The target is a leucine-rich repeat (LRR) protein from Pleionea mediterranea.

Target sequence: MAALNSSVMNEIILKDAKDNDFLELAGKAIGKISTDGSNAGITDAALAVVSQIVGLQELDLEWADRITDTGLGYLSDARSLRYLDISFCKGLTSAGIDKLKSKRPDLEIES

Starting binder, a nanobody numbered sequentially along its chain: EVQLVESGGGLVQAGGSLRLSCVASGILISDAILAWYRQPPGNERDWVATISDSGISYADSVKGRFTVSRDNAKNTLYLQMNSLEPEDTATYYCWDIGRGIWGQGTLVTVSS

All structures and binding effects described here are computed, so however plausible they seem, they are predictions and not measurements.

## Design 1: S54T

The mutation S54T has a negative predicted effect. In the starting nanobody, Ser54 of the CDR2 loop rests against Gly73 and Tyr74 in a target helix. Threonine keeps the hydroxyl and adds a methyl group, yet the complex can no longer be modelled reliably, so there are no new contacts to explain the loss. The starting sequence remains the running best.

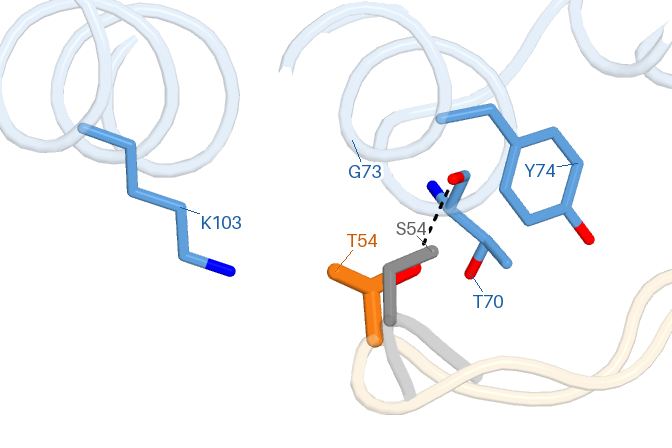
S54T beside target Thr70, Gly73, Tyr74 and Lys103, with the old side chain in gray, the new one in orange and the target's residues in blue. In every panel, a dashed line is a polar contact in that particular model; a bond that most other predictions lack is treated as absent in the text.

## Design 2: S54P/S57T

For S54P/S57T, the predicted effect is negative. Besides replacing Ser54, this design alters a second CDR2 residue, Ser57, which hydrogen-bonds to target Asp44 and Tyr74 and lies against the aspartate. The variant's placement is uncertain. Proline may constrain the loop, or threonine's methyl may disturb the hydrogen bonds, but the two cannot be judged separately. Neither is kept.

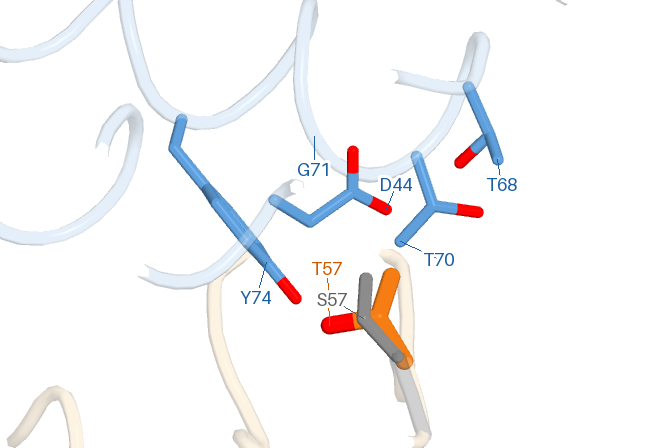
S57T laid onto the earlier design's pose, near target Asp44, Thr70 and Tyr74.

## Design 3: S52T/G98D

Combining S52T with G98D gives a negative predicted effect. Binder Ser52 in CDR2 sits against target Tyr74, while Gly98 in CDR3 only grazes target Gln52. No dependable binding geometry emerges for the variant. Crowding at the tyrosine is one possible cause, and trading a flexible glycine for a charged residue is another. Both mutations are dropped.

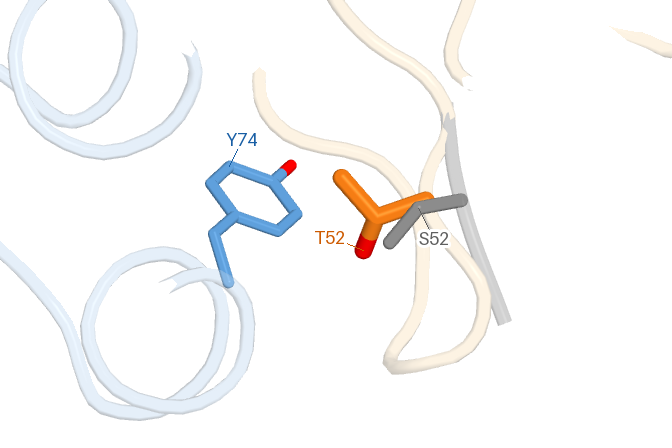
S52T laid onto the earlier design's pose, next to target Tyr74.

## Design 4: I56P

I56P is negative in its predicted effect and is set aside. Ile56 in CDR2 makes only glancing contact with target Thr70 and Tyr74, so little direct packing is at stake, but the proline variant cannot be placed with confidence. Proline restricts the backbone and lacks an amide hydrogen, which may distort the loop that presents binder Ser54 and Ser57.

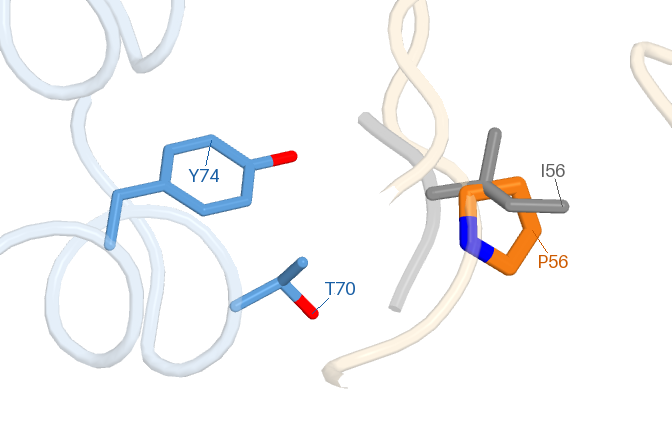
I56P laid onto the earlier design's pose, with target Thr70 and Tyr74.

## Design 5: S52I/S54D

The predicted effect of S52I/S54D is negative. Both original serines touch target Tyr74, and the variant's fit to the target is unresolved. Isoleucine may be too bulky at position 52, or aspartate's charge may be poorly solvated against the aromatic ring. Either could be responsible, and the running best is unchanged.

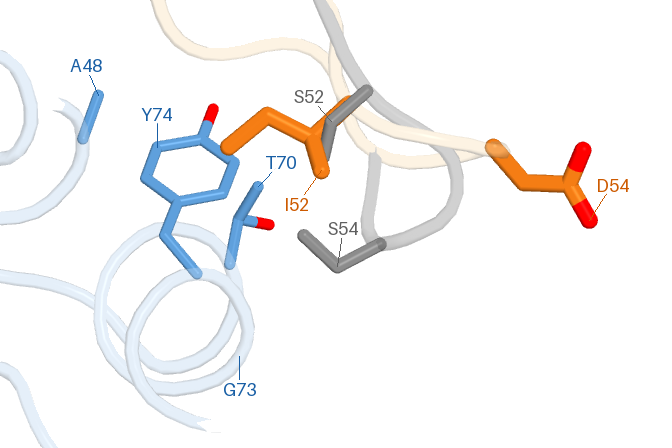
S52I and S54D laid onto the earlier design's pose, near target Ala48, Thr70, Gly73 and Tyr74.

## Design 6: S57R

With S57R, the prediction is for a negative effect. Arginine might seem a natural partner for target Asp44, but binder Ser57 is already close enough to hydrogen-bond to it and to Tyr74. The variant yields no trustworthy arrangement, which suggests that a long side chain cannot work at such short range. Serine stays.

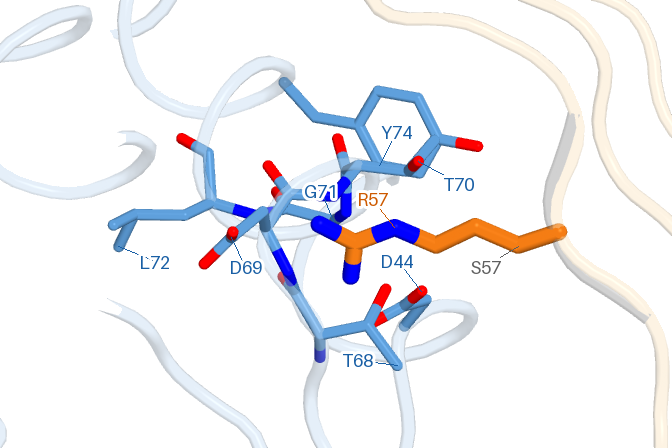
S57R laid onto the earlier design's pose, among target residues including Asp44, Thr70 and Tyr74.

## Design 7: G55D/W95I

Together, G55D and W95I have a negative predicted effect. Gly55 in CDR2 just brushes target Thr70 and Tyr74, whereas Trp95 in CDR3 covers the hydrophobic helix residues Leu23 and Val49. How the variant would dock is unclear. Isoleucine may be too small to replace the indole, though losing the glycine could also strain CDR2. The pair is discarded.

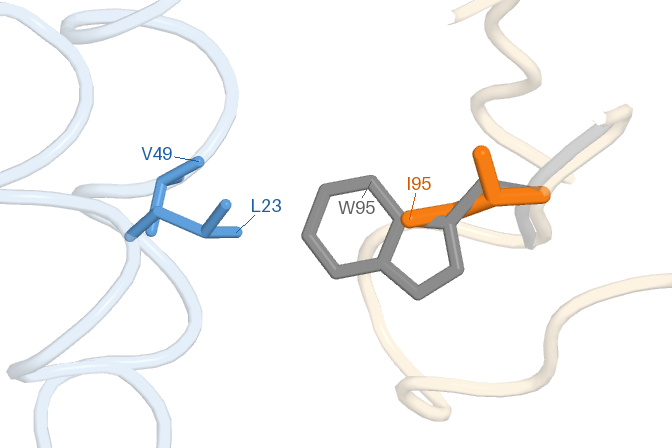
W95I laid onto the earlier design's pose, facing target Leu23 and Val49.

## Design 8: T50D

A negative effect is predicted for T50D. Thr50, at the start of CDR2, leans on target Tyr74 and forms a backbone hydrogen bond with it. The aspartate variant has no reliable modelled position. Its carboxylate would probably be partly buried among target Ala45, Ala48 and Tyr74, with the like-charged Asp44 nearby. The starting sequence is still the running best.

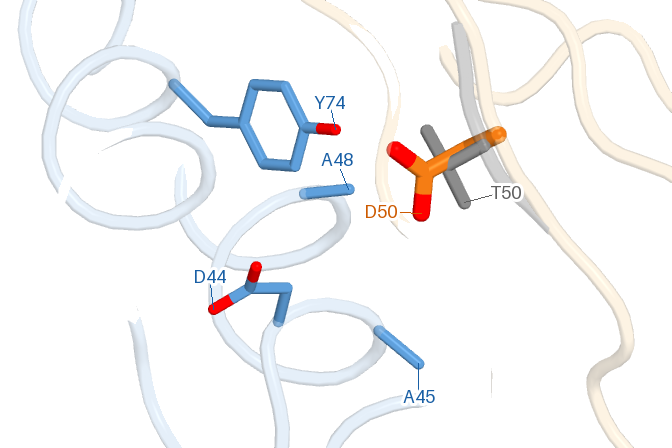
T50D laid onto the earlier design's pose, near target Asp44, Ala45, Ala48 and Tyr74.

## Design 9: S54V

The mutation S54V has a positive predicted effect. Serine touched target Gly73 and Tyr74, and valine holds on to the tyrosine without gaining a new partner. The comparison with design 1 is useful: valine has nearly threonine's shape, with a methyl in place of the hydroxyl. Their opposite outcomes suggest that this spot beside the ring prefers a nonpolar surface. This design becomes the running best.

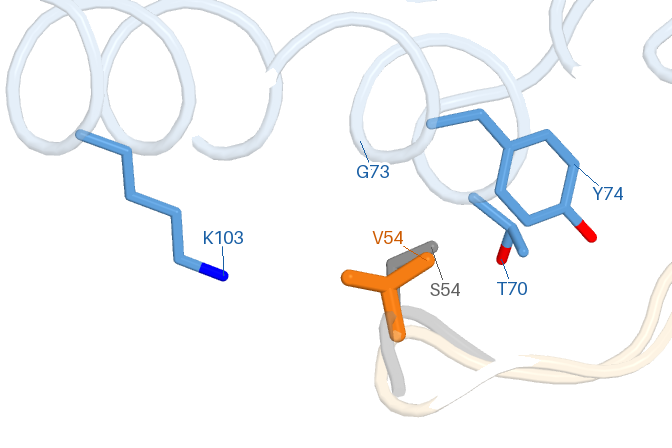
S54V beside target Thr70, Gly73, Tyr74 and Lys103.

## Design 10: V54L

For V54L, the predicted effect is strongly negative. Valine's contact with target Tyr74 gives way to a complex that cannot be modelled with any certainty. Leucine is also nonpolar, but it is longer and branches farther from the backbone, so the site seems to select for size and shape as well. Val54 is retained.

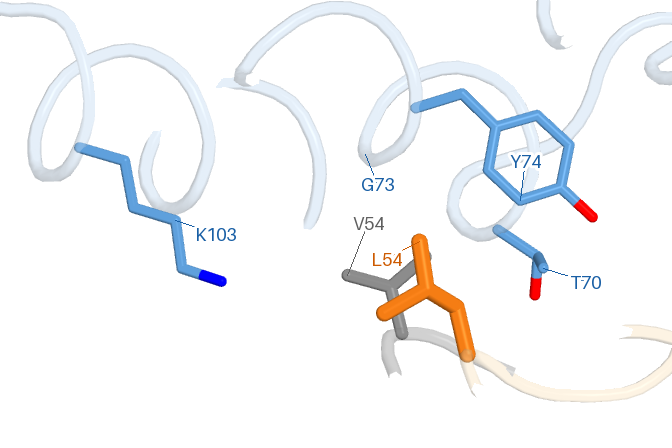
V54L beside target Thr70, Gly73, Tyr74 and Lys103.

## Design 11: S57W

S57W brings a large negative predicted effect and is not kept. Tryptophan removes the small hydroxyl group suited to hydrogen bonding with target Asp44 and Tyr74, and no credible docking remains. As with arginine, the likely problem is too much bulk where the two proteins come close.

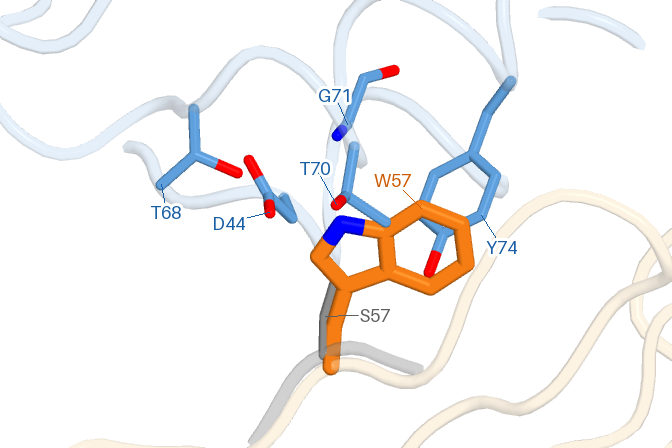
S57W laid onto the earlier design's pose, near target Asp44, Thr70 and Tyr74.

## Design 12: G100N

The predicted effect of G100N is positive. In this comparison, neither glycine nor asparagine at this CDR3 position keeps a lasting contact with the target, so the contacts do not explain the gain. Asparagine might steady the loop, since it has less backbone freedom than glycine. The running best now carries S54V/G100N.

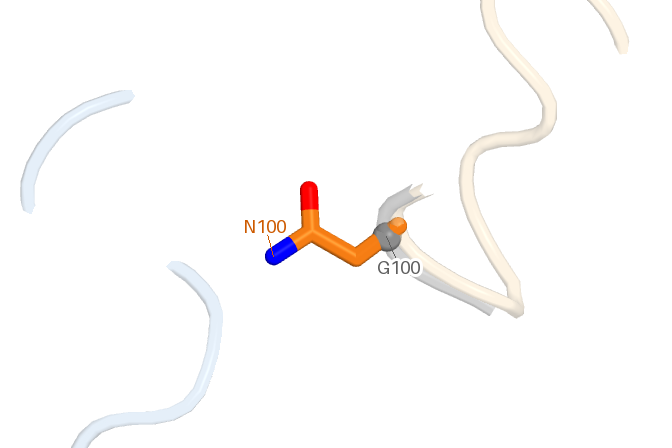
G100N, with no target residue close enough to be drawn.

## Design 13: T50I/S52A

T50I/S52A produces a strongly positive predicted effect. In the running best, binder Thr50 reaches only target Tyr74, while Ile50 also meets Ala45 and Ala48, spanning two helices. Ala52 preserves the serine's contact with Tyr74. Elsewhere, framework Trp47 gains a hydrogen bond to target Asp19, and in CDR3 Trp95 adds contact with target Ala26 and Ile97 with target Val49.

Replacing two hydroxyl-bearing side chains with nonpolar ones plausibly lets the nanobody seat more closely on this hydrophobic patch. The credit belongs to the pair, since neither mutation is tested alone. Both join the running best.

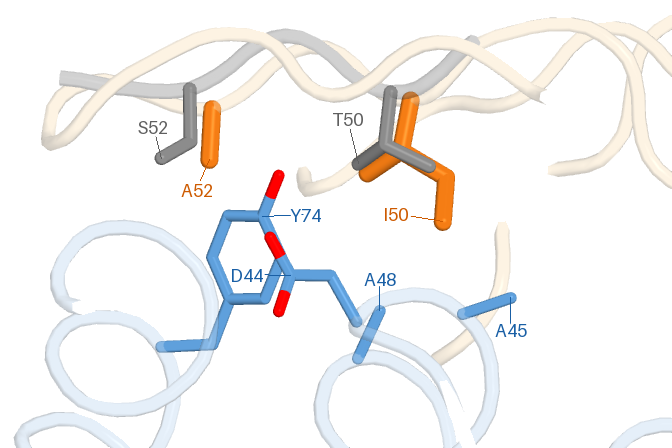
T50I and S52A near target Asp44, Ala45, Ala48 and Tyr74.

## Design 14: I50V

With I50V, the predicted effect is about neutral. The shorter valine loses touch with target Ala45 but keeps Ala48 and Tyr74. The reach to Ala45 therefore appears dispensable, provided that a branched nonpolar side chain covers the rest of the patch. The running best keeps Ile50.

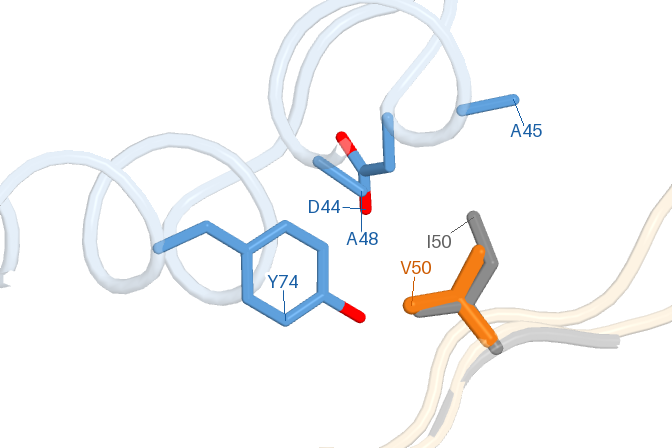
I50V near target Asp44, Ala45, Ala48 and Tyr74.

## Design 15: I33D/I56T

The pair I33D/I56T has a strongly negative predicted effect. Ile33 in CDR1 lightly touches target Ala48, Ser51, Gln52 and Asp77, and its replacement puts a negative charge close to Asp77. Thr56 skims target Thr70 and Tyr74 much as isoleucine did. Binder Trp47 gains a hydrogen bond to target Thr43, but Ser57 loses its packing against Asp44 and its backbone hydrogen bond with Tyr74, and Trp95 loses Ala26.

Repulsion between the aspartates is the likeliest cause, although a contribution from I56T cannot be excluded. Neither mutation is carried forward.

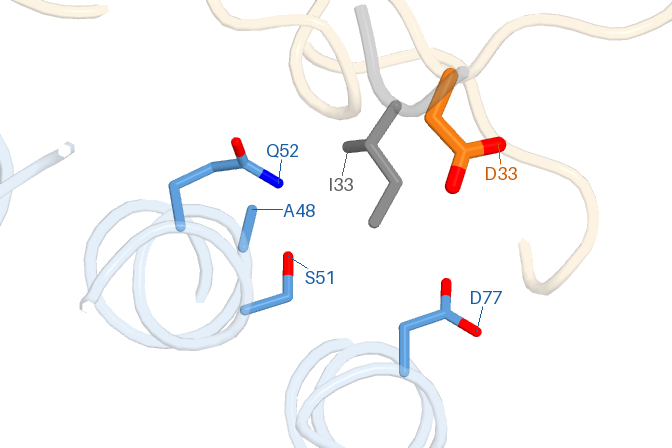
I33D facing target Ala48, Ser51, Gln52 and Asp77.

## Design 16: I97L

I97L leaves predicted binding essentially unchanged. Ile97 in CDR3 lies against target Ala48, Val49 and Gln52, and leucine keeps the two nonpolar partners while giving up the glutamine. Hydrophobic coverage seems to matter more here than the exact branching. Ile97 stays in the running best.

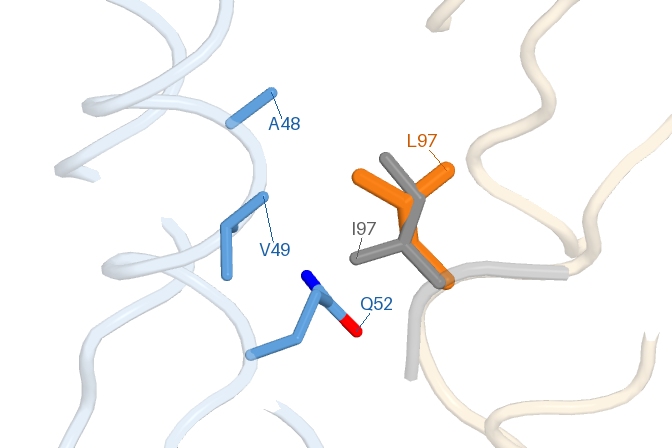
I97L facing target Ala48, Val49 and Gln52.

## What the target wants from a binder

The overall best is design 13, carrying T50I/S52A/S54V/G100N. It has a confidently modelled interface and is predicted to bind far better than the starting nanobody.

Final sequence: EVQLVESGGGLVQAGGSLRLSCVASGILISDAILAWYRQPPGNERDWVAIIADVGISYADSVKGRFTVSRDNAKNTLYLQMNSLEPEDTATYYCWDIGRNIWGQGTLVTVSS

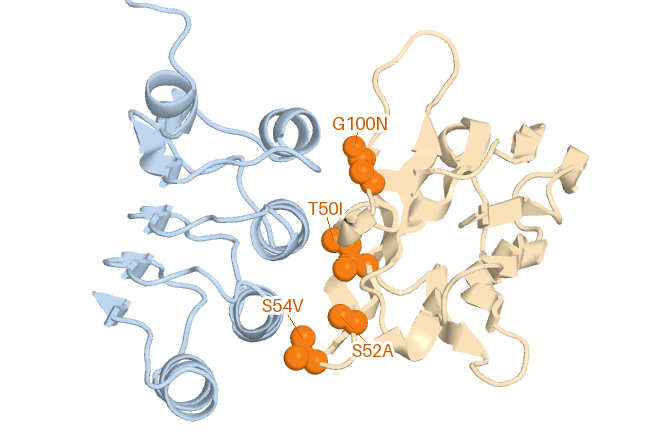
The whole final complex, with the target in pale blue, the binder in pale orange and the side chains that differ from the start as orange spheres.

The predictions favor compact nonpolar CDR2 side chains around target Tyr74: isoleucine or valine at binder position 50, alongside alanine at 52, and valine at 54. At 57 they favor the small serine, which hydrogen-bonds to target Asp44 and Tyr74.

In CDR3, the favored design keeps Trp95 over target Leu23, Ala26 and Val49, with isoleucine or leucine at 97 against Ala48 and Val49. Asparagine is preferred to glycine at 100. In the final model it touches target Ala26 and hydrogen-bonds to its backbone, although that contact was not evident when the mutation first appeared.

Framework residues complete the modelled interface, though none was varied. Binder Tyr37 meets target Leu23, binder Glu44 and Arg45 hydrogen-bond to target Asn20, Trp47 engages target Asp19 and Ala45, and Asp60 forms a salt bridge with target Arg66.

The predictions argue against aspartate at binder position 50, threonine or leucine at 54, proline at 56 and bulky residues at 57. More tentatively, they disfavor a negative charge at 33, beside target Asp77. Overall, they favor close-fitting hydrophobic side chains on the target's helices, with the short polar contacts around them preserved.